Editing a nanobody against a bacterial SnoaL-like protein

The target, a SnoaL-like domain-containing protein: MDAEKFAKEWIDSWNSHNLDDILNHYSNDIEITTPMIKLAGGINSGTLKGKESVADYWKKALEKIPDLHFELIDVTVGVDSVALYYKSVMDKKAVEVMFFNEKGKVYKMIAHYTE

The starting nanobody: EVQLVESGGGLVQAGDSLRLSCTASGRLSGYFLMAWFRQAPGKEREFVSVINLDFGGTDYADSVRGRFSISADSAKNTVYLQMNSLKPEDTAVYYCAVGTIFAVLQPGRPSSYAHWGQGTQVTVSS

The predicted pose of the binder on its target:
Amino acid sequence: MDAEKFAKEWIDSWNSHNLDDILNHYSNDIEITTPMIKLAGGINSGTLKGKESVADYWKKALEKIPDLHFELIDVTVGVDSVALYYKSVMDKKAVEVMFFNEKGKVYKMIAHYTE
Amino acid sequence: EVQLVESGGGLVQAGDSLRLSCTASGRLSGYFLMAWFRQAPGKEREFVSVINLDFGGTDYADSVRGRFSISADSAKNTVYLQMNSLKPEDTAVYYCAVGTIFAVLQPGRPSSYAHWGQGTQVTVSS
Repeated sequence: MDAEKFAKEWIDSWNSHNLDDILNHYSNDIEITTPMIKLAGGINSGTLKGKESVADYWKKALEKIPDLHFELIDVTVGVDSVALYYKSVMDKKAVEVMFFNEKGKVYKMIAHYTE
Repeated sequence: EVQLVESGGGLVQAGDSLRLSCTASGRLSGYFLMAWFRQAPGKEREFVSVINLDFGGTDYADSVRGRFSISADSAKNTVYLQMNSLKPEDTAVYYCAVGTIFAVLQPGRPSSYAHWGQGTQVTVSS
């Protein structure tokens, strides 16, 4: 796994606003946990499961923020995992921890944001 | 620029109900949350309720939970606060506010919100 190459491709996919390119990084059984969905129709855990549900959420986010642009700051490597540190929207910074399956797809992702 | 206008305030008796409205005009792109805050004389502005405009999730301050209800009408760019079983302690100027999705991190903090209305007075007599 080339973590820097993955991180750059991930950032580029979001900056292209191409939902299919973004989703191609993820497994069909992807589970994301993010504070951004805690006020999303009774999702108390902050967790979405499944590529279809995640796609619906991200489609809305891209539509709502048409000037979305991420800027990679750094990437760190863990066991079958990376943490991406990047400048998100509205001058906020994010850390996203991503875990890879044996096919090199992200199956679990945990998002953190600056206040 | 986004502009928010509150309406529906007034003088009522304890136990009465009142419905506040907040209508947004201008470009709402990038704004996900609308919230109600209130400020009594000599006190800090305090959180009342919040709604996620796209996904419909809501939250409330403990002091109003079960009595107040927030809802949205996206066709009218309007958020409502239904206030039931009003108490003298609910007397305040009520403000609506709008924030980006990042307001969800600290939805009870006024600094989380980018734009504010002028406020509407609610007075509850005993």

The site combines helical residues of the target (P35, M36, L39, A40, Y57, K64) with strand and loop residues (I65, V89, M90, K92, Y113, E115). At the start, the nanobody's CDR1 loop meets K64 and I65, CDR2 covers L39, A40, Y57 and K64, and CDR3 extends from M36 across the strands to E115. Numbering runs sequentially along each chain, not by an antibody scheme.

All structures and binding effects here come from calculation rather than experiment. Each mutant is built from, and compared with, the incumbent, the best design so far. Edited positions always belong to the nanobody.

The first mutant carries F to L at position 32, L to Y at 33 and F to N at 55. It is predicted to bind far more weakly, and no reliable pose emerges. Originally, F32 lies against target K64 and I65, L33 against target L39, and F55 against target A40 and Y57. Trading two aromatic rings for smaller side chains may leave nonpolar surface uncovered, though the added bulk at 33 could also contribute.

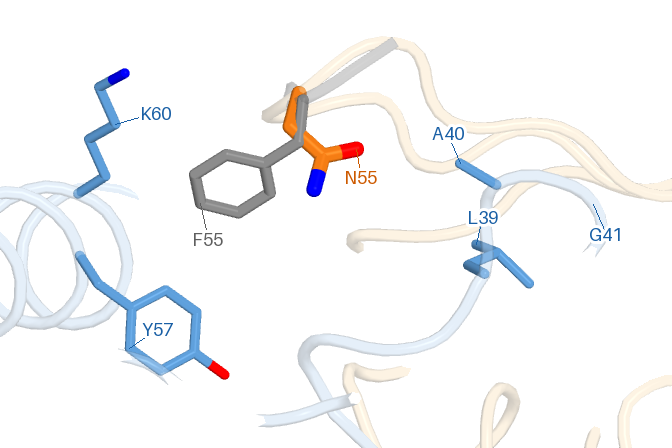
F to N at position 55 near target L39, A40 and Y57, with the old side chain gray, the new one orange and target residues blue. Only one of the repeated predictions is pictured each time, with dashes for its possible hydrogen bonds; the text goes by what most predictions agree on, which may be fewer bonds.

Next come N to V at position 52, T to G at 100, I to W at 101 and S to E at 111. The predicted effect is positive. V52 gives up a hydrogen bond to the backbone of target L39 but rests on both L39 and A40. W101 extends the isoleucine's contact with target M36 to A40 and Y57. G100 only grazes target M90, and position 111 stays off the interface. Broader nonpolar packing plausibly explains the gain, and all four edits enter the incumbent.

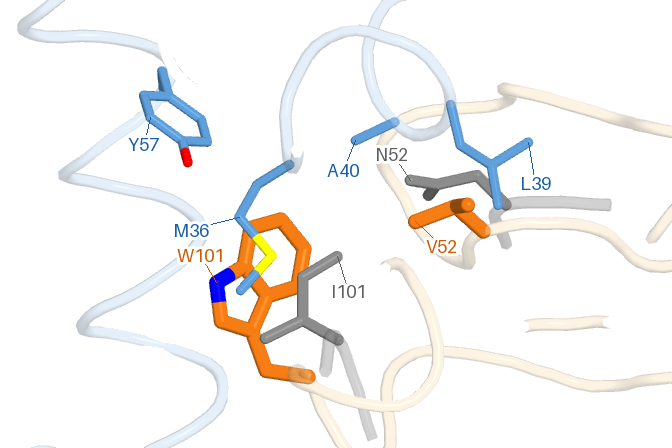
I to W at position 101 and N to V at 52, beside target M36, L39, A40 and Y57.

With G to N at position 30, V to F at 52, D to E at 54 and T to K at 58, predicted affinity falls sharply. The model cannot place this mutant with confidence. In the incumbent, G30 and D54 hold target K64 through a backbone hydrogen bond and a salt bridge, respectively. The edits could disturb either link, and phenylalanine may crowd the space valine fills beside target L39 and A40.

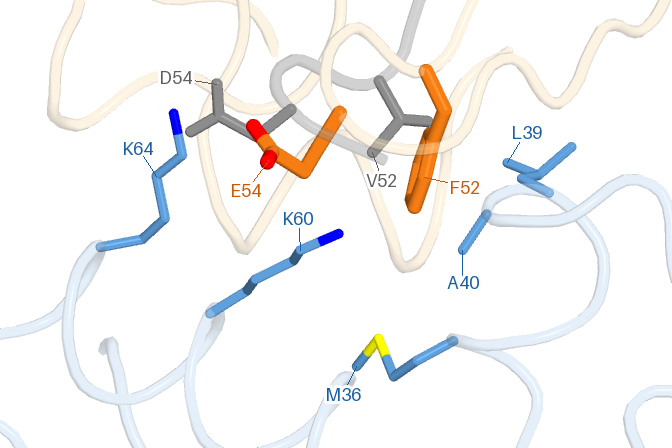
V to F at position 52 and D to E at 54, with target L39, A40, K60 and K64.

L to T at position 33 together with G to S at 100 is predicted to be beneficial. Position 33 loses its faint contact with target L39, while serine settles against target M90, which glycine only brushed. Elsewhere, the nanobody's D54 gains packing against target K64 and F55 reaches target A61, although F32 and F102 lose contact with target A61 and S88, respectively. A small resettling of the loops may be responsible. This mutant becomes the incumbent.

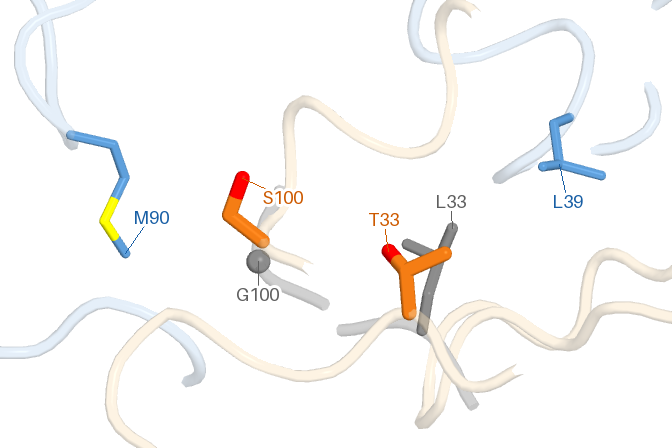
G to S at position 100 and L to T at 33, shown with target L39 and M90.

Another mutant combines L to H at position 53, D to S at 54, D to Q at 59 and F to L at 102. The predicted effect is strongly negative, with no dependable pose. Serine cannot reproduce the salt bridge from D54 to target K64. Leucine probably covers less than F102, whose ring spans target M36, V89, M90, K92 and Y113. Positions 53 and 59 had only marginal contacts.

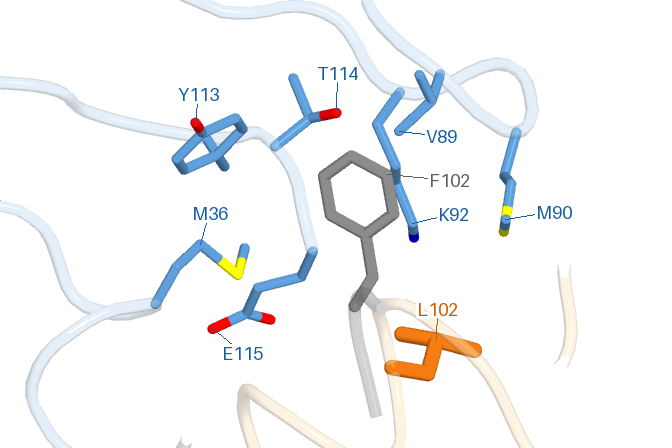
F to L at position 102, among target M36, V89, M90, K92 and Y113.

G to K at position 30, L to I at 53, S to G at 100 and F to L at 102 are together predicted to impair binding severely. Again the pose is uncertain. An earlier incumbent had G100, so suspicion falls more on losing the F102 ring or adding a long, positive side chain at 30, next to the target's positive K64.

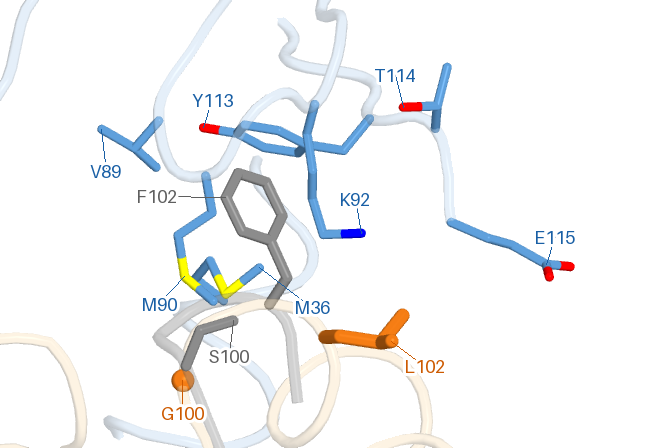
F to L at position 102 and S to G at 100, near target M36, V89, M90 and Y113.

The next edits are V to L at position 52, S to G at 100 and P to L at 107. Predicted affinity drops steeply, and no trustworthy complex forms. Both V52 and P107 sit against target L39 in the incumbent. Leucine preserves their nonpolar character, so shape may be the issue: it reaches farther than valine and lacks proline's restraint on the backbone.

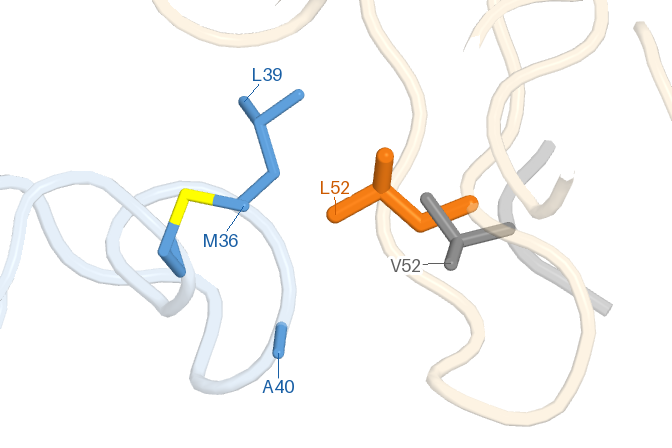
V to L at position 52, next to target M36, L39 and A40.

A mutant with S to G at position 100, W to P at 101 and Q to R at 106 is predicted to bind more tightly. Proline abandons the tryptophan's contacts with target M36, A40 and Y57 and lies on V89 and M90 instead, while the nanobody's G100 and F102 ease away from M90. Arginine replaces a hydrogen bond to target E115 with a salt bridge and packing. The charge pair and a stiffer CDR3 could both help, but their shares cannot be separated. All three edits carry forward into the incumbent.

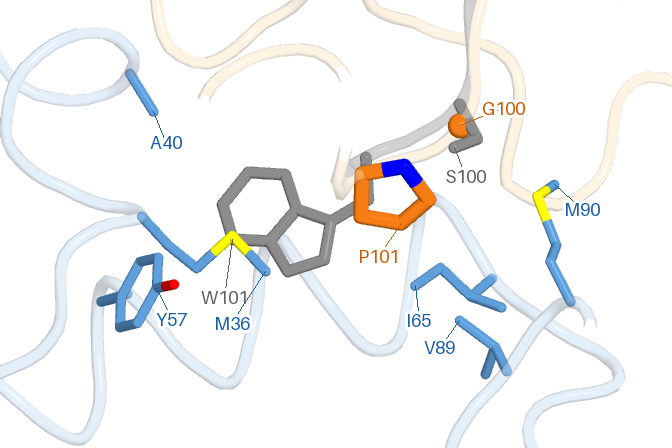
W to P at position 101 and S to G at 100, with target M36, A40, Y57, V89 and M90.

Combining D to E at position 54, T to M at 58, F to W at 102 and V to Y at 104 is predicted to be highly deleterious. E54 loses aspartate's salt bridge to target K64 and backbone hydrogen bond to K60, and it approaches the like-charged target E63. Y104 keeps target L39 but loses M36, and M58 makes no lasting contact. W102 retains the phenylalanine's partners. The trouble may lie partly at 54, where the same charge on a longer side chain meets different neighbors.

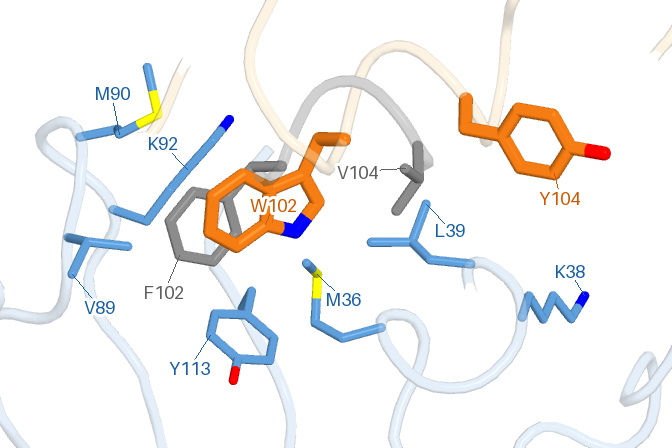
F to W at position 102 and V to Y at 104, beside target M36, L39, V89, K92 and Y113.

F to W at position 32, P to Y at 101, F to D at 102 and R to K at 106 give a large negative predicted effect. W32 and K106 preserve their predecessors' contacts, while Y101 shifts from target V89 and M90 to M36, K92 and Y113. D102 forms a salt bridge with target K92 but surrenders all of the ring's packing. An exposed charge pair is probably poor compensation for that nonpolar contact.

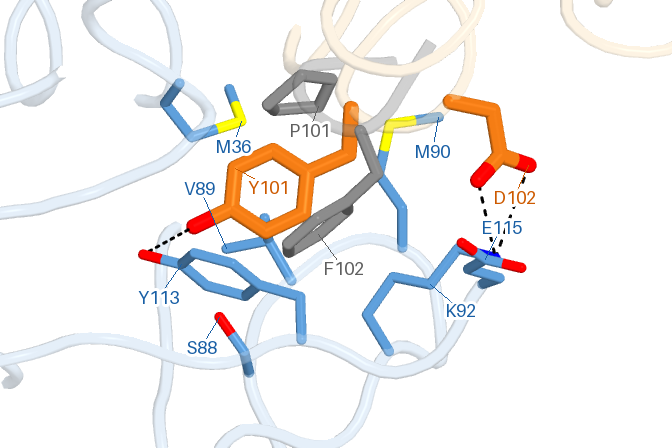
P to Y at position 101 and F to D at 102, near target M36, V89, M90, K92 and Y113.

The mutant bearing R to K at position 27, G to D at 57 and G to D at 100 is predicted to bind much more weakly. Position 27 has no stable contact either way. The nanobody's G57 had a backbone hydrogen bond to target A40; aspartate loses it and leans on L39, while V52 and F55 also slip off A40. D100 lies against target M90. Both new charges thus meet nonpolar side chains, which likely costs them favorable contact with water.

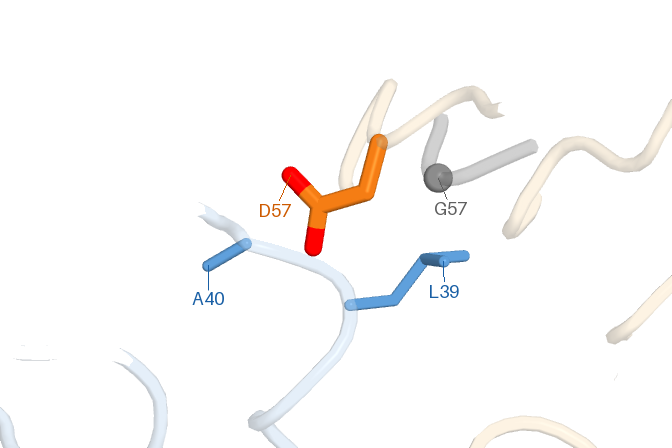
G to D at position 57, beside target L39 and A40.

With G to W at position 100, P to M at 101 and L to V at 105, binding is predicted to be greatly impaired. W100 gains packing on target M90, but M101 leaves V89 and M90 for M36, and the shorter V105 no longer reaches target E115. In CDR1, S29 loses target P66 and D67, and Y31 loses M90. The bulk at 100 may be displacing the neighboring loop.

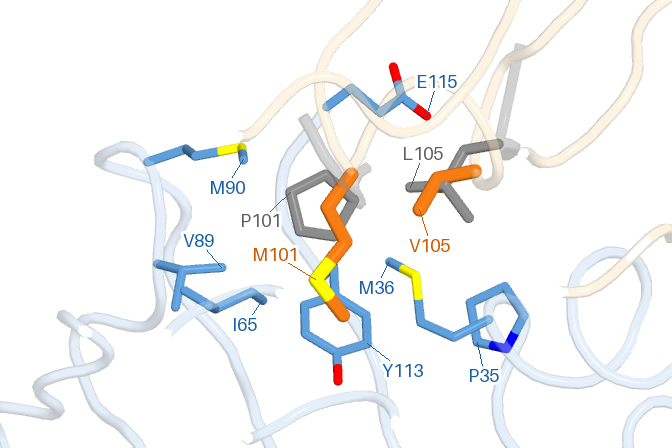
P to M at position 101 and L to V at 105, with target P35, M36, V89, M90 and E115.

For M to I at position 34, V to D at 52, L to W at 53 and P to W at 101, predicted affinity falls a long way. No convincing pose is found. Aspartate would put a charge where V52 meets the target's nonpolar L39 and A40. Tryptophan at 101 served in earlier incumbents, so it is unlikely to be the whole explanation.

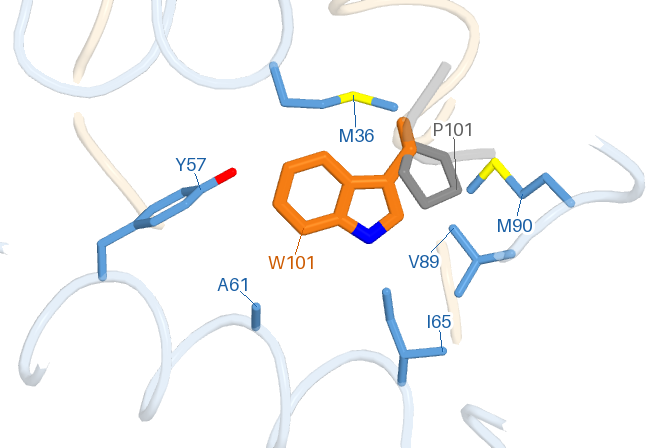
P to W at position 101, near target M36, Y57, V89 and M90.

A related mutant has V to D at position 52, L to A at 53, P to F at 101 and G to P at 108. It is predicted to be strongly deleterious and also lacks a reliable pose. The recurrence of D52 strengthens the suspicion about charge there, although removing one proline and adding another could reshape CDR3 as well.

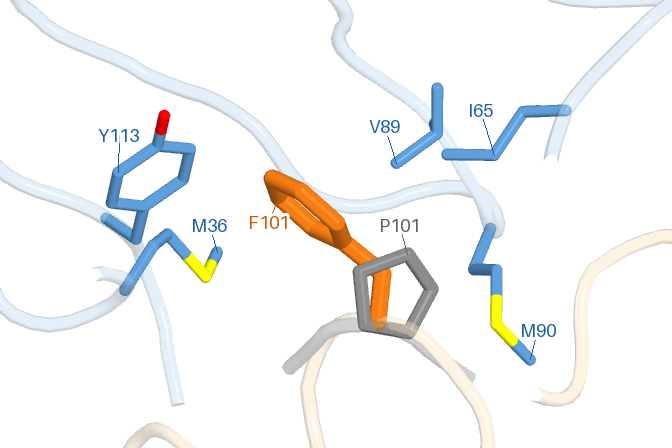
P to F at position 101, alongside target M36, I65, V89 and M90.

G to W at position 30 paired with F to T at 102 is predicted to weaken binding greatly. The resulting pose is too uncertain to interpret. Tryptophan may not fit where G30 brings its backbone up to target K64, and threonine is probably too small to span target M36, V89, K92 and Y113.

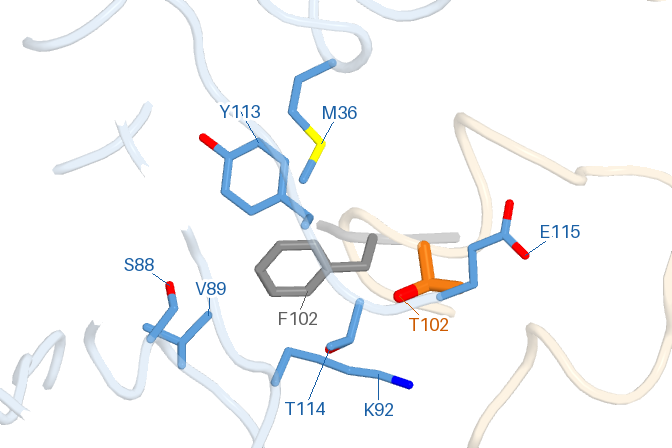
F to T at position 102, overlaid on the incumbent's pose, with target M36, V89, K92 and Y113.

When S to G at position 29, F to M at 55, F to W at 102 and R to D at 106 are combined, the predicted effect is heavily negative. W102 adds contact with target S88 and a hydrogen bond to the V89 backbone. However, G29 loses target P66 and D67, M55 loses target K60 and A61, and D106 forfeits the salt bridge to target E115, whose charge it now shares. The backbone hydrogen bonds from the nanobody's G30 and G57 also vanish. These losses appear to outweigh the local gain.

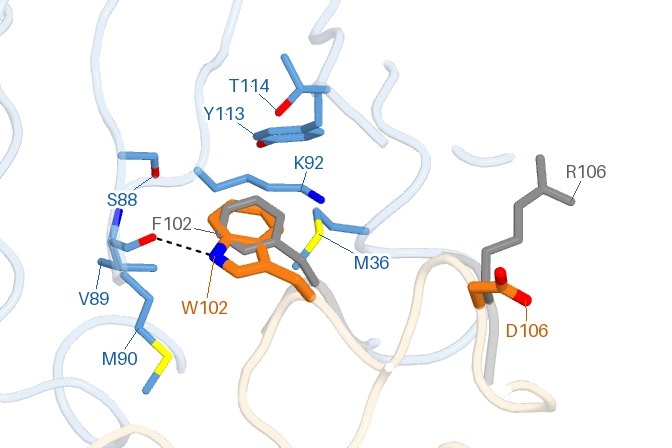
F to W at position 102 and R to D at 106, with target M36, S88, V89, K92 and Y113.

G to A at position 30, G to Y at 56, T to Y at 58 and L to F at 105 are predicted to impair binding substantially. Y56 reaches target I37 and Y57, Y58 forms a backbone hydrogen bond with target L39, and F105 trades target E115 for Y113. Yet A30 loses glycine's hydrogen bond to target K64, and V52 lifts off target L39 and A40. The new rings may gain their contacts by dislodging established ones.

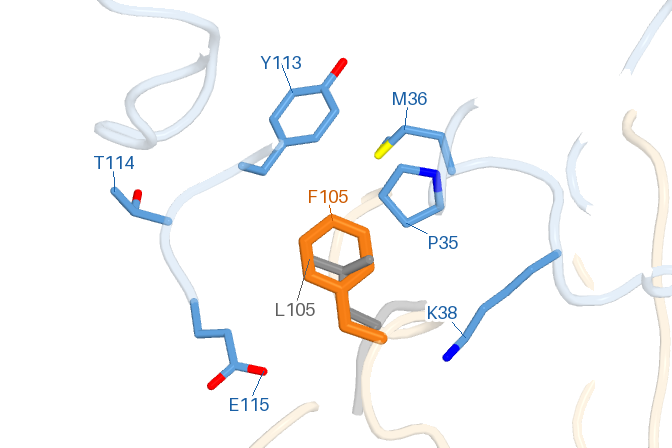
L to F at position 105, near target P35, M36, Y113 and E115.

The best design overall is the incumbent that introduced P101 and R106: EVQLVESGGGLVQAGDSLRLSCTASGRLSGYFTMAWFRQAPGKEREFVSVIVLDFGGTDYADSVRGRFSISADSAKNTVYLQMNSLKPEDTAVYYCAVGGPFAVLRPGRPESYAHWGQGTQVTVSS

It differs from the start by L to T at position 33, N to V at 52, T to G at 100, I to P at 101, Q to R at 106 and S to E at 111. It is predicted to bind far more tightly than the starting nanobody, with moderate confidence in the modelled interface.

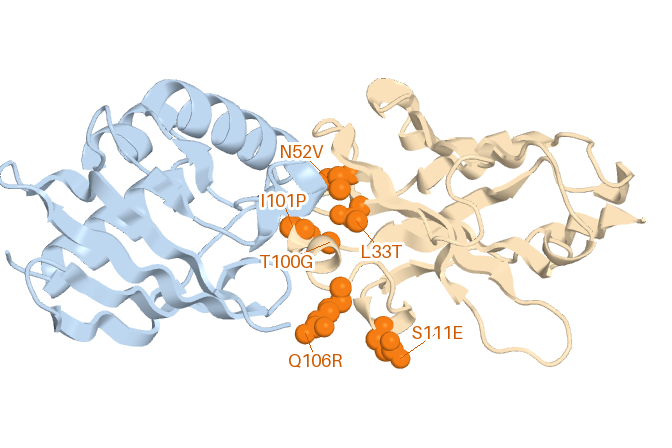
The final complex, with the target pale blue, the nanobody pale orange and the side chains that differ from the start as orange spheres.

The predictions favor close nonpolar packing flanked by well-placed charges, although edits always came in groups and single preferences remain inferences. On the nanobody, F102 covers target M36, V89, K92 and Y113, with P101 beside it on V89 and M90. Compact nonpolar residues at 50, 52, 104 and 107 surround target L39, L105 covers target P35 and M36, and aromatic rings at 32 and 55 lie along the target helix bearing K64. Aspartate at 54 pairs with target K64, and a positive side chain at 106 with target E115. Glycines at 30 and 57 allow backbone hydrogen bonds to the target, and position 100 seems best kept small and uncharged.

The predictions argue against shrinking or charging position 102, placing bulk or charge at 52, lengthening the acid at 54, and putting negative charge at 57, 100 or 106. They also disfavor large side chains that win new contacts at the expense of existing packing and backbone hydrogen bonds.